Mutational analysis of a minibinder against an EfeO-type cupredoxin-like domain

The target is an EfeO-type cupredoxin-like domain-containing protein from Candidatus Magasanikbacteria.

Target sequence: MPSVSDVFAKAPQTSSTAPKNVLNEQGKQIVTMTAKGFQYTLTSAATIKAGVPTTLIVDDQGIQGCGIFLASRGLIDSFVELKLGKNTIDLGTPKAGTYKITCSMGMVAPVTLHIQ

Starting binder sequence: SRFGEYFTEERLERYRDDPQEFSDILLKAVRESGLLEEFLRRAKEYEEREEKLEFAIEFARENFLDRS

Predicted complex (target, then binder):
Amino acid sequence: MPSVSDVFAKAPQTSSTAPKNVLNEQGKQIVTMTAKGFQYTLTSAATIKAGVPTTLIVDDQGIQGCGIFLASRGLIDSFVELKLGKNTIDLGTPKAGTYKITCSMGMVAPVTLHIQ
Amino acid sequence: SRFGEYFTEERLERYRDDPQEFSDILLKAVRESGLLEEFLRRAKEYEEREEKLEFAIEFARENFLDRS
């Protein structure tokens, strides 16, 4: 192929972002879930990578009762109180394992995340 | 604040069949009684749904049951 492809790939002329950890910015894991009524619904993949900075976004669309308090042993070790709309929960850099996202009184079925 | 009329033995039996009403009332009771943090701290020790519900009912019985 002509050298045009090499120039195009070689010209990351913006050094502001070029050498930074591309995986962290491009590969940052976003887990999304909705909360409504008495149900949590995972809207992103149920299997995600271990050792990657990860954020859980819970979109509270009208969660009722005990589901307003959400936790996950090993990921979120204290209940988080959801507010209407998007709730951003930092999961840090989770270790491999199987985790359940649970409510405070058992009225919402747990959501299972496989981190590997 | 007093929540005894919501947590009689008769009502606790009915709440097993209407968990939506129970969860709303218990959460209000624990918030207004200053017991929310203790409730959540103890509740997180149970993994299974039935265990969590049974704990919540017993927590209500321990703290709010109207025996008179």
């Amino acid at each position: 192929m002509p050298s045009v492809s090499d120039v195009f790939a070689k010209a990351p002329q913006t050094s502001s972002t070029a050498p930074k950890n591309v995986l962290n910015e491009q590969g940052k894991q976003i887990v999304t879930m909705t909360a409504k009524g008495f149900q949590y619904t995972l809207t992103s993949a149920a299997t995600i990578k271990a050792g990657v900075p990860t954020t859980l976004i819970v979109d509270d669309q009208g969660i009722q009762g005990c589901g307003i308090f959400l936790a996950s042993r090993g990921l979120i070790d204290s209940f988080v109180e959801l507010k209407l709309g998007k709730n951003t929960i930092d999961l840090g850099t989770p270790k491999a394992g199987t985790y359940k996202i649970t409510c405070s009184m058992g009225m919402v079925a747990p959501v299972t995340l496989h981190i590997q | 604040s007093r929540f005894g009329e919501y947590f009689t033995e008769e009502r606790l039996e009915r709440y097993r069949d209407d968990p939506q009403e129970f969860s709303d009332i218990l959460l209000k009771a624990v918030r207004e009684s200053g017991l929310l943090e203790e409730f959540l701290r103890r509740a997180k020790e149970y993994e299974e749904r039935e265990e969590k519900l049974e704990f919540a009912i017993e927590f209500a019985r321990e703290n709010f049951l109207d025996r008179s």

All structures and binding outcomes described here are computational predictions rather than measurements.

Round 1 puts serine in place of binder Asp24 and leucine in place of Ala43. Computationally, this variant binds far less favorably than the parent sequence (the best design so far) and is discarded. Ser24 keeps the hydrogen bond to the backbone of target Gly65. Leu43 packs against target Ser104 and Met105, where alanine only grazed Phe79 and Ser104. Contacts shift elsewhere, with binder Leu26 leaving target Met105, which suggests that the extra bulk disturbs the seating of the helices.

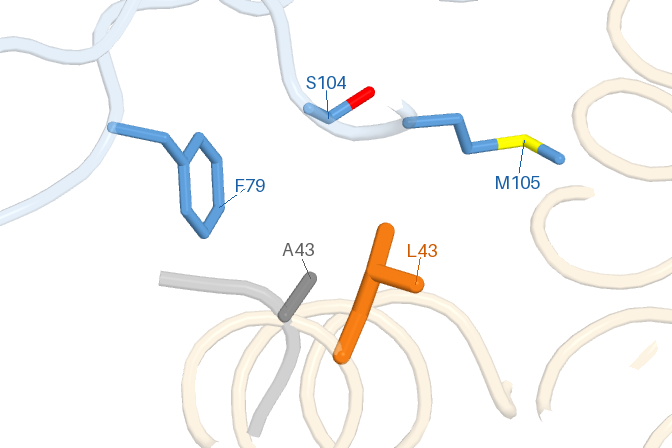
Leucine (orange) in place of binder Ala43 (gray), with target Phe79, Ser104 and Met105 in blue. Only one of the repeated predictions is pictured each time, with dashes for its possible hydrogen bonds; the text counts only contacts that most of the models share.

Round 2 gives the binder serine in place of Arg11, asparagine in place of Ser33 and leucine in place of Lys52. The variant is expected to fall far short of the parent sequence and is dropped. Of the original residues, only Lys52 has steady contacts, lying against target Met105 and Gly106. That makes its replacement the likeliest cause, but no reliable bound structure emerges to confirm this.

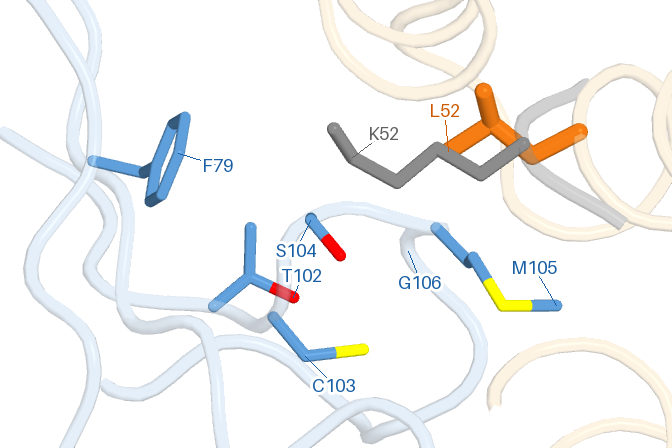
Leucine in place of binder Lys52, with target Met105 and Gly106.

In round 3, glutamate in place of binder Lys44 and threonine in place of Arg49 are together predicted to be strongly affinity-reducing, and neither is kept. Lys44 rests on target Phe79, while Arg49 hydrogen-bonds to the target backbone at Gly106 and Met107 and lies along Ala109 and Pro110. Threonine may be too short to engage this loop, although the variant cannot be placed on the target with confidence.

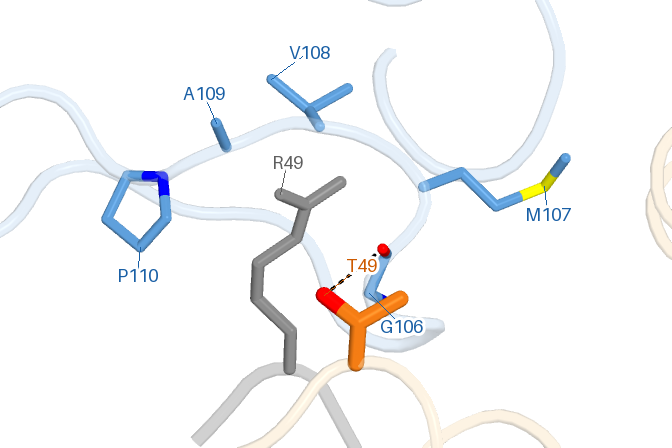
Threonine in place of binder Arg49, with target Gly106 through Pro110.

Round 4 puts tyrosine in place of binder Gln20 and arginine in place of Lys52. Computationally, this binder compares favorably with the parent sequence and replaces it. Tyr20 retains glutamine's contact with target Phe38 and adds Met107, both nonpolar partners suited to an aromatic ring. Arg52 stays on target Met105, exchanges Gly106 for Ser104, and gains hydrogen bonds to Thr102 and the Cys103 backbone, as its branched guanidinium group is well equipped to do. Either mutation could account for the gain.

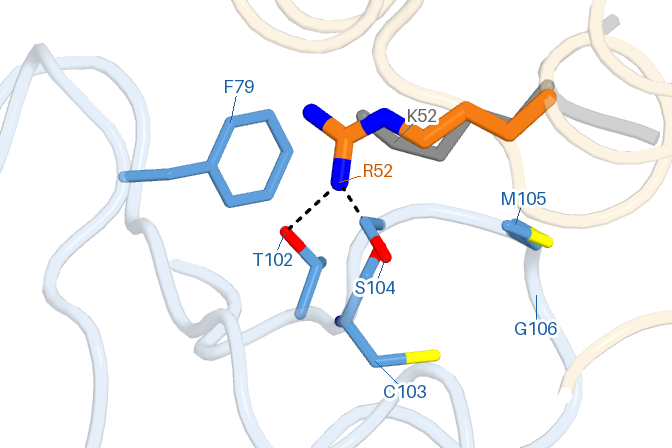
Arginine in place of binder Lys52, with target Thr102 through Gly106 and the old binder laid onto the new pose.

In round 5, given threonine in place of binder Asp17 and methionine in place of Phe39, the variant is expected to bind less well than the parent sequence, which stands. Position 17 has no steady contact in either form. Met39 packs on target Met105 as phenylalanine did, but a flexible chain may support it less well than a ring. Elsewhere, binder Ser23 gains a hydrogen bond to target Cys66, while binder Glu45 loses one to target Arg73.

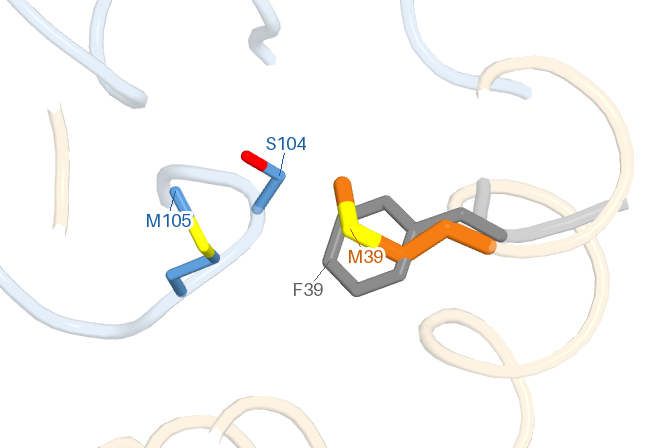
Methionine in place of binder Phe39, with target Ser104 and Met105.

Round 6 puts methionine in place of binder Lys44 and tyrosine in place of Glu45. The pair is predicted to be affinity-enhancing and is carried forward. Met44 gives up lysine's hydrogen bonds to target Ser78 and the Asp77 backbone, but extends its packing from Phe79 to Ala71, Arg73 and Asp77. Both positions keep their main-chain hydrogen bonds to target Arg73. Broader packing and the removal of a positive charge near that arginine plausibly help, although a contribution from Tyr45 cannot be excluded.

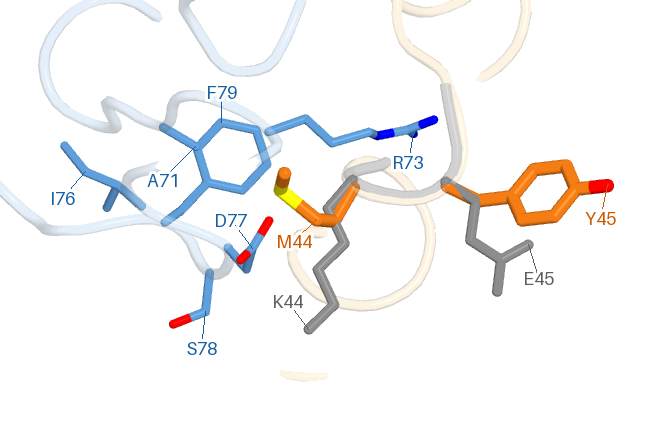
Methionine in place of binder Lys44 and tyrosine in place of Glu45, with target Ala71, Arg73, Asp77 and Phe79.

Round 7 gives the binder valine in place of Asp24, glutamate in place of Tyr45 and leucine in place of Arg52. Computed binding is less favorable than for the parent sequence, and the variant is set aside. Val24 trades a hydrogen bond to target Gly65 for packing on Phe38, and Glu45 only brushes target Arg73. Leu52 lies along target Ser104 through Gly106 but cannot make arginine's hydrogen bonds, and the main-chain bond between binder Leu53 and target Met105 also disappears. The lost polar contacts may outweigh the new packing.

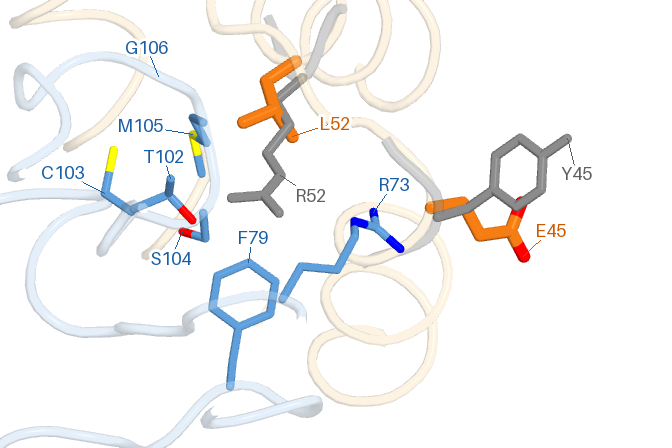
Leucine in place of binder Arg52 and glutamate in place of Tyr45, with target Arg73, Thr102, Cys103 and Met105.

Round 8 puts valine in place of binder Leu27, tryptophan in place of Leu36 and glutamate in place of Phe39. The variant is expected to trail the parent sequence by a wide margin and is not retained. The original residues form a nonpolar cluster over target Phe69 and Met105. No dependable complex is obtained, but shortening one side chain, enlarging another and introducing a charge could each disrupt such a surface.

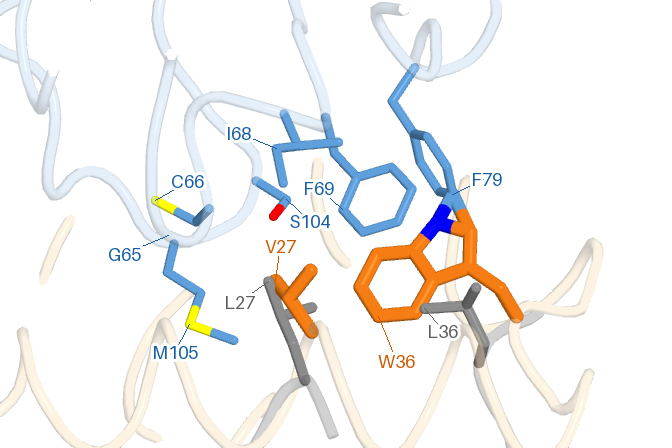
Valine in place of binder Leu27 and tryptophan in place of Leu36, with target Gly65, Phe69 and Met105.

In round 9, phenylalanine in place of binder Leu27 and proline in place of Leu53 are predicted to reduce affinity sharply, leaving the parent sequence unchanged. Phe27 still touches target Phe69 and Met105 and moves from Gly65 to Cys66. Pro53 packs on target Met105 but loses leucine's backbone-to-backbone hydrogen bond with it. Proline lacks an amide hydrogen and can distort a helix, which offers a likely explanation, though the larger ring at position 27 may contribute.

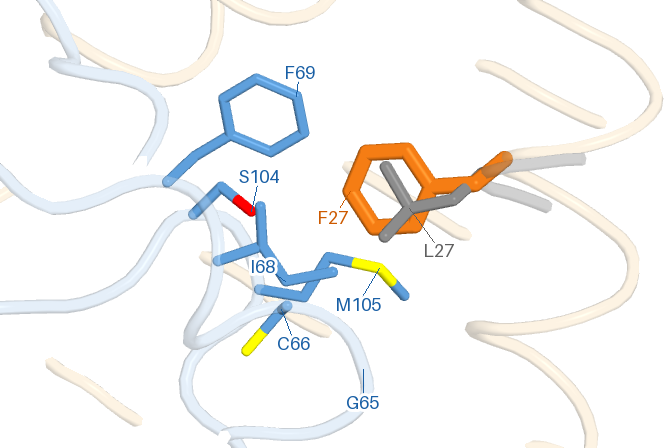
Phenylalanine in place of binder Leu27, with target Gly65, Cys66, Phe69 and Met105.

Round 10 puts tyrosine in place of both Phe39 and Glu47 of the binder. Computationally, the variant binds unfavorably compared with the parent sequence and is discarded. Tyr39 stays on target Met105 and adds a hydrogen bond to the Ser104 backbone. Tyr47 still lies against target Arg73 but, being neutral, forfeits the salt bridge. Binder Tyr45 also loses its bond to that arginine, and binder Leu27 leaves target Met105, so the new hydrogen bond appears to be insufficient compensation.

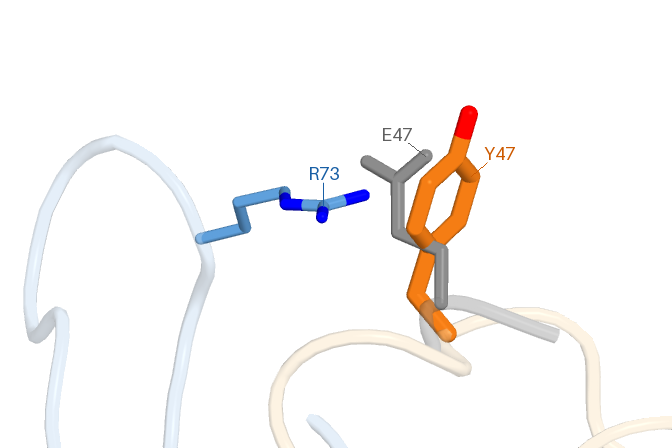
Tyrosine in place of binder Glu47, with target Arg73.

Round 11 gives the binder methionine in place of Leu27, tryptophan in place of Leu40 and leucine in place of Arg49. The variant is expected to bind far more weakly than the parent sequence and is dropped. Its placement is too uncertain to read new contacts. Tryptophan may crowd the space that Leu40 fills against target Phe69 and Phe79, and a leucine side chain cannot reproduce the hydrogen bonds from Arg49 to the target backbone.

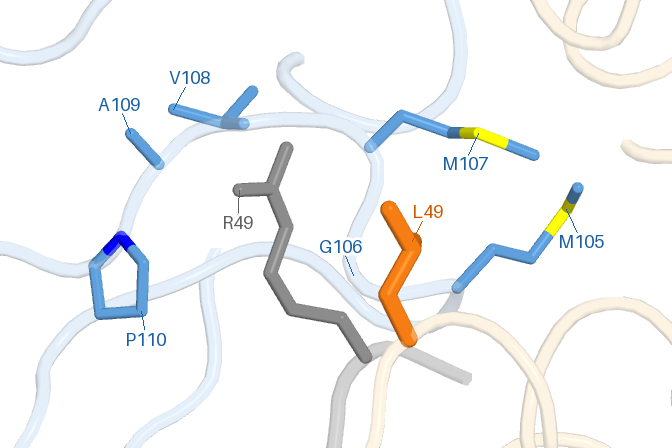
Leucine in place of binder Arg49, with target Met105 through Pro110.

Round 12 puts phenylalanine in place of binder Tyr46, glutamine in place of Glu48 and asparagine in place of Arg49. The set is predicted to be roughly affinity-neutral and is not adopted. Positions 46 and 48 have at most marginal contacts before and after. Asn49 hydrogen-bonds to the target backbone at Gly106 and Val108, rather than Gly106 and Met107, and still touches Pro110. This suggests that bonding to the loop matters more here than positive charge.

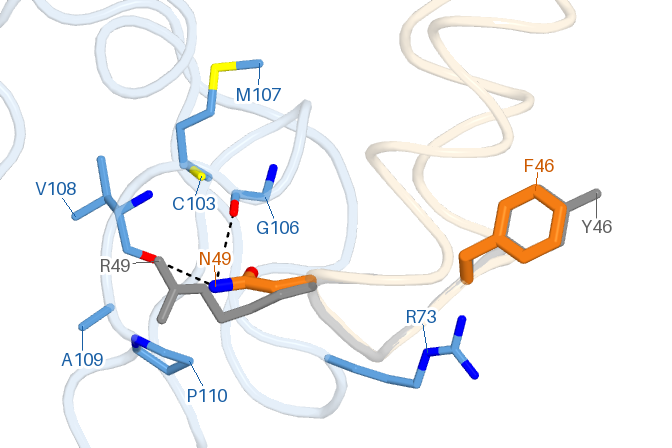
Asparagine in place of binder Arg49 and phenylalanine in place of Tyr46, with target Arg73, Gly106, Val108 and Pro110.

Round 13 gives the binder tryptophan in place of Tyr20, lysine in place of Leu40 and phenylalanine in place of Leu53. Modelled binding is far less favorable than for the parent sequence, which is retained. The earlier contacts persist, while Trp20 adds target Val108 and Phe53 adds target Val4 and Met107, so the contacts alone do not explain the decline. One possibility is the cost of holding charged Lys40 against the nonpolar rings of target Phe69 and Phe79.

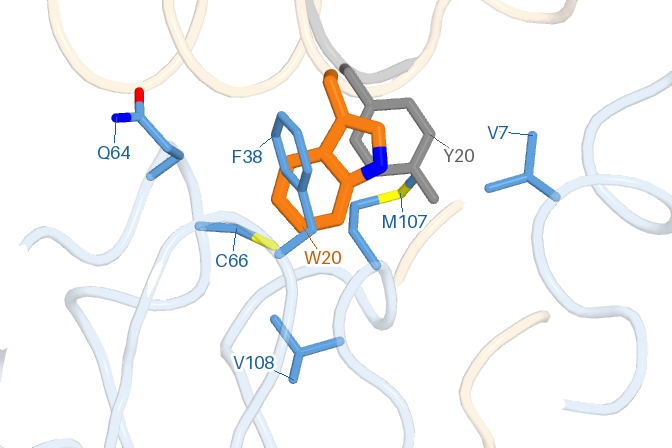
Tryptophan in place of binder Tyr20, with target Phe38, Met107 and Val108 and the old binder laid onto the new pose.

In round 14, given alanine in place of binder Glu21 and methionine in place of Arg31, the variant is expected to fall far below the parent sequence and is set aside. Position 21 makes no lasting contact either way. Arg31 forms a salt bridge with target Glu81, whereas uncharged Met31 finds no steady partner. Loss of that charge pair is the most direct explanation, although the mutation is not tested alone.

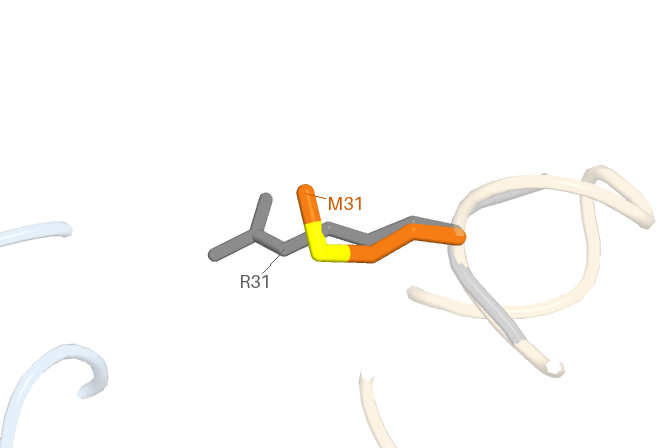
Methionine in place of binder Arg31, with the old binder laid onto the new pose and no target residue close enough to draw.

Round 15 puts valine in place of binder Asp24, isoleucine in place of Leu27 and asparagine in place of Asp66. The combination is predicted to enhance affinity and becomes the parent sequence. Val24 again exchanges the bond to target Gly65 for packing on Phe38. Ile27 keeps target Gly65 and Phe69 and shifts from Met105 to Cys66, while binder Phe22 and Ser23 pick up that methionine. Binder Asn66, like the aspartate, has no steady contact. A better nonpolar fit may explain the gain, despite binder Arg52 leaving target Phe79 and approaching the like-charged Arg73. The result also hints that Val24 was not the liability in round 7.

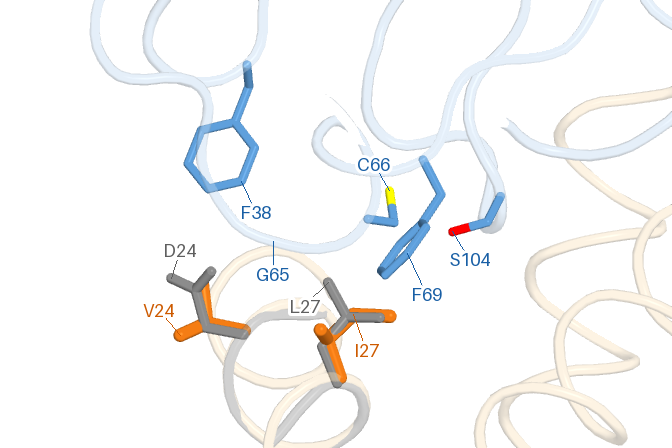
Isoleucine in place of binder Leu27 and valine in place of Asp24, with target Phe38, Gly65, Cys66 and Phe69 and the old binder laid onto the new pose.

Round 16 gives the binder glutamine in place of Tyr20, arginine in place of Glu37 and leucine in place of Arg52. Computationally, it binds less favorably than the parent sequence and is not kept. Gln20 loses target Met107, and position 37 remains without a steady partner. Leu52 retains packing on target Ser104 and Met105 but lacks the bonds to Thr102 and Cys103, and binder Leu53 again loses its main-chain bond. Every variant with Leu52 fares worse, consistent with a need for hydrogen bonding there, though other mutations always accompany it.

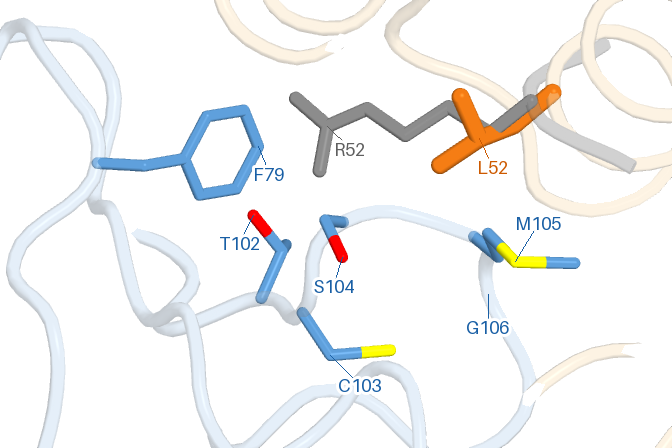
Leucine in place of binder Arg52, with target Thr102, Cys103, Ser104 and Met105.

The best design is that of round 15, which has a confidently modelled interface and is predicted to bind far better than the starting sequence. It carries Tyr20, Val24, Ile27, Met44, Tyr45, Arg52 and Asn66.

Final binder sequence: SRFGEYFTEERLERYRDDPYEFSVILIKAVRESGLLEEFLRRAMYYEEREERLEFAIEFARENFLNRS

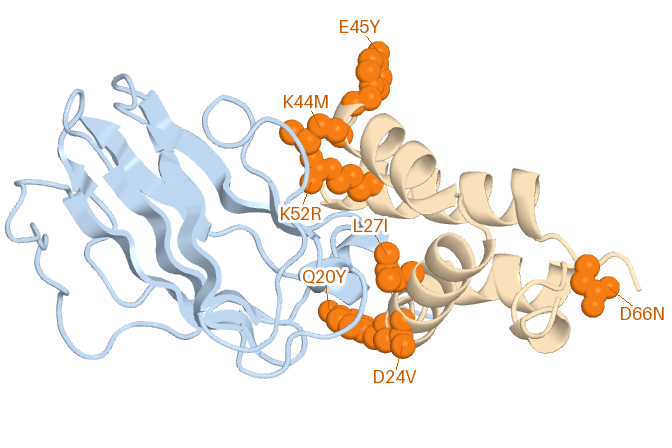
The final complex, with the target in pale blue, the binder in pale orange and side chains that differ from the start as orange spheres.

The predictions favor a nonpolar binder face over target Phe38, Phe69, Phe79, Met105 and Met107. It comprises tyrosine at position 20, compact aliphatic residues at 24, 27, 36 and 40, phenylalanine at 39 and methionine at 44. Around this face, they favor salt bridges from binder Arg31 and Glu47 to target Glu81 and Arg73, respectively. They also favor hydrogen bonds to the target segment from Thr102 to Val108, supplied by arginine at binder position 52, arginine or asparagine at 49, and the backbone at 53. Judging from mutations tested only in combination, the binder changes to avoid are charge at 39 or 40, added bulk at 36, 40 or 43, leucine at 49 or 52, proline at 53, and the loss of either salt bridge.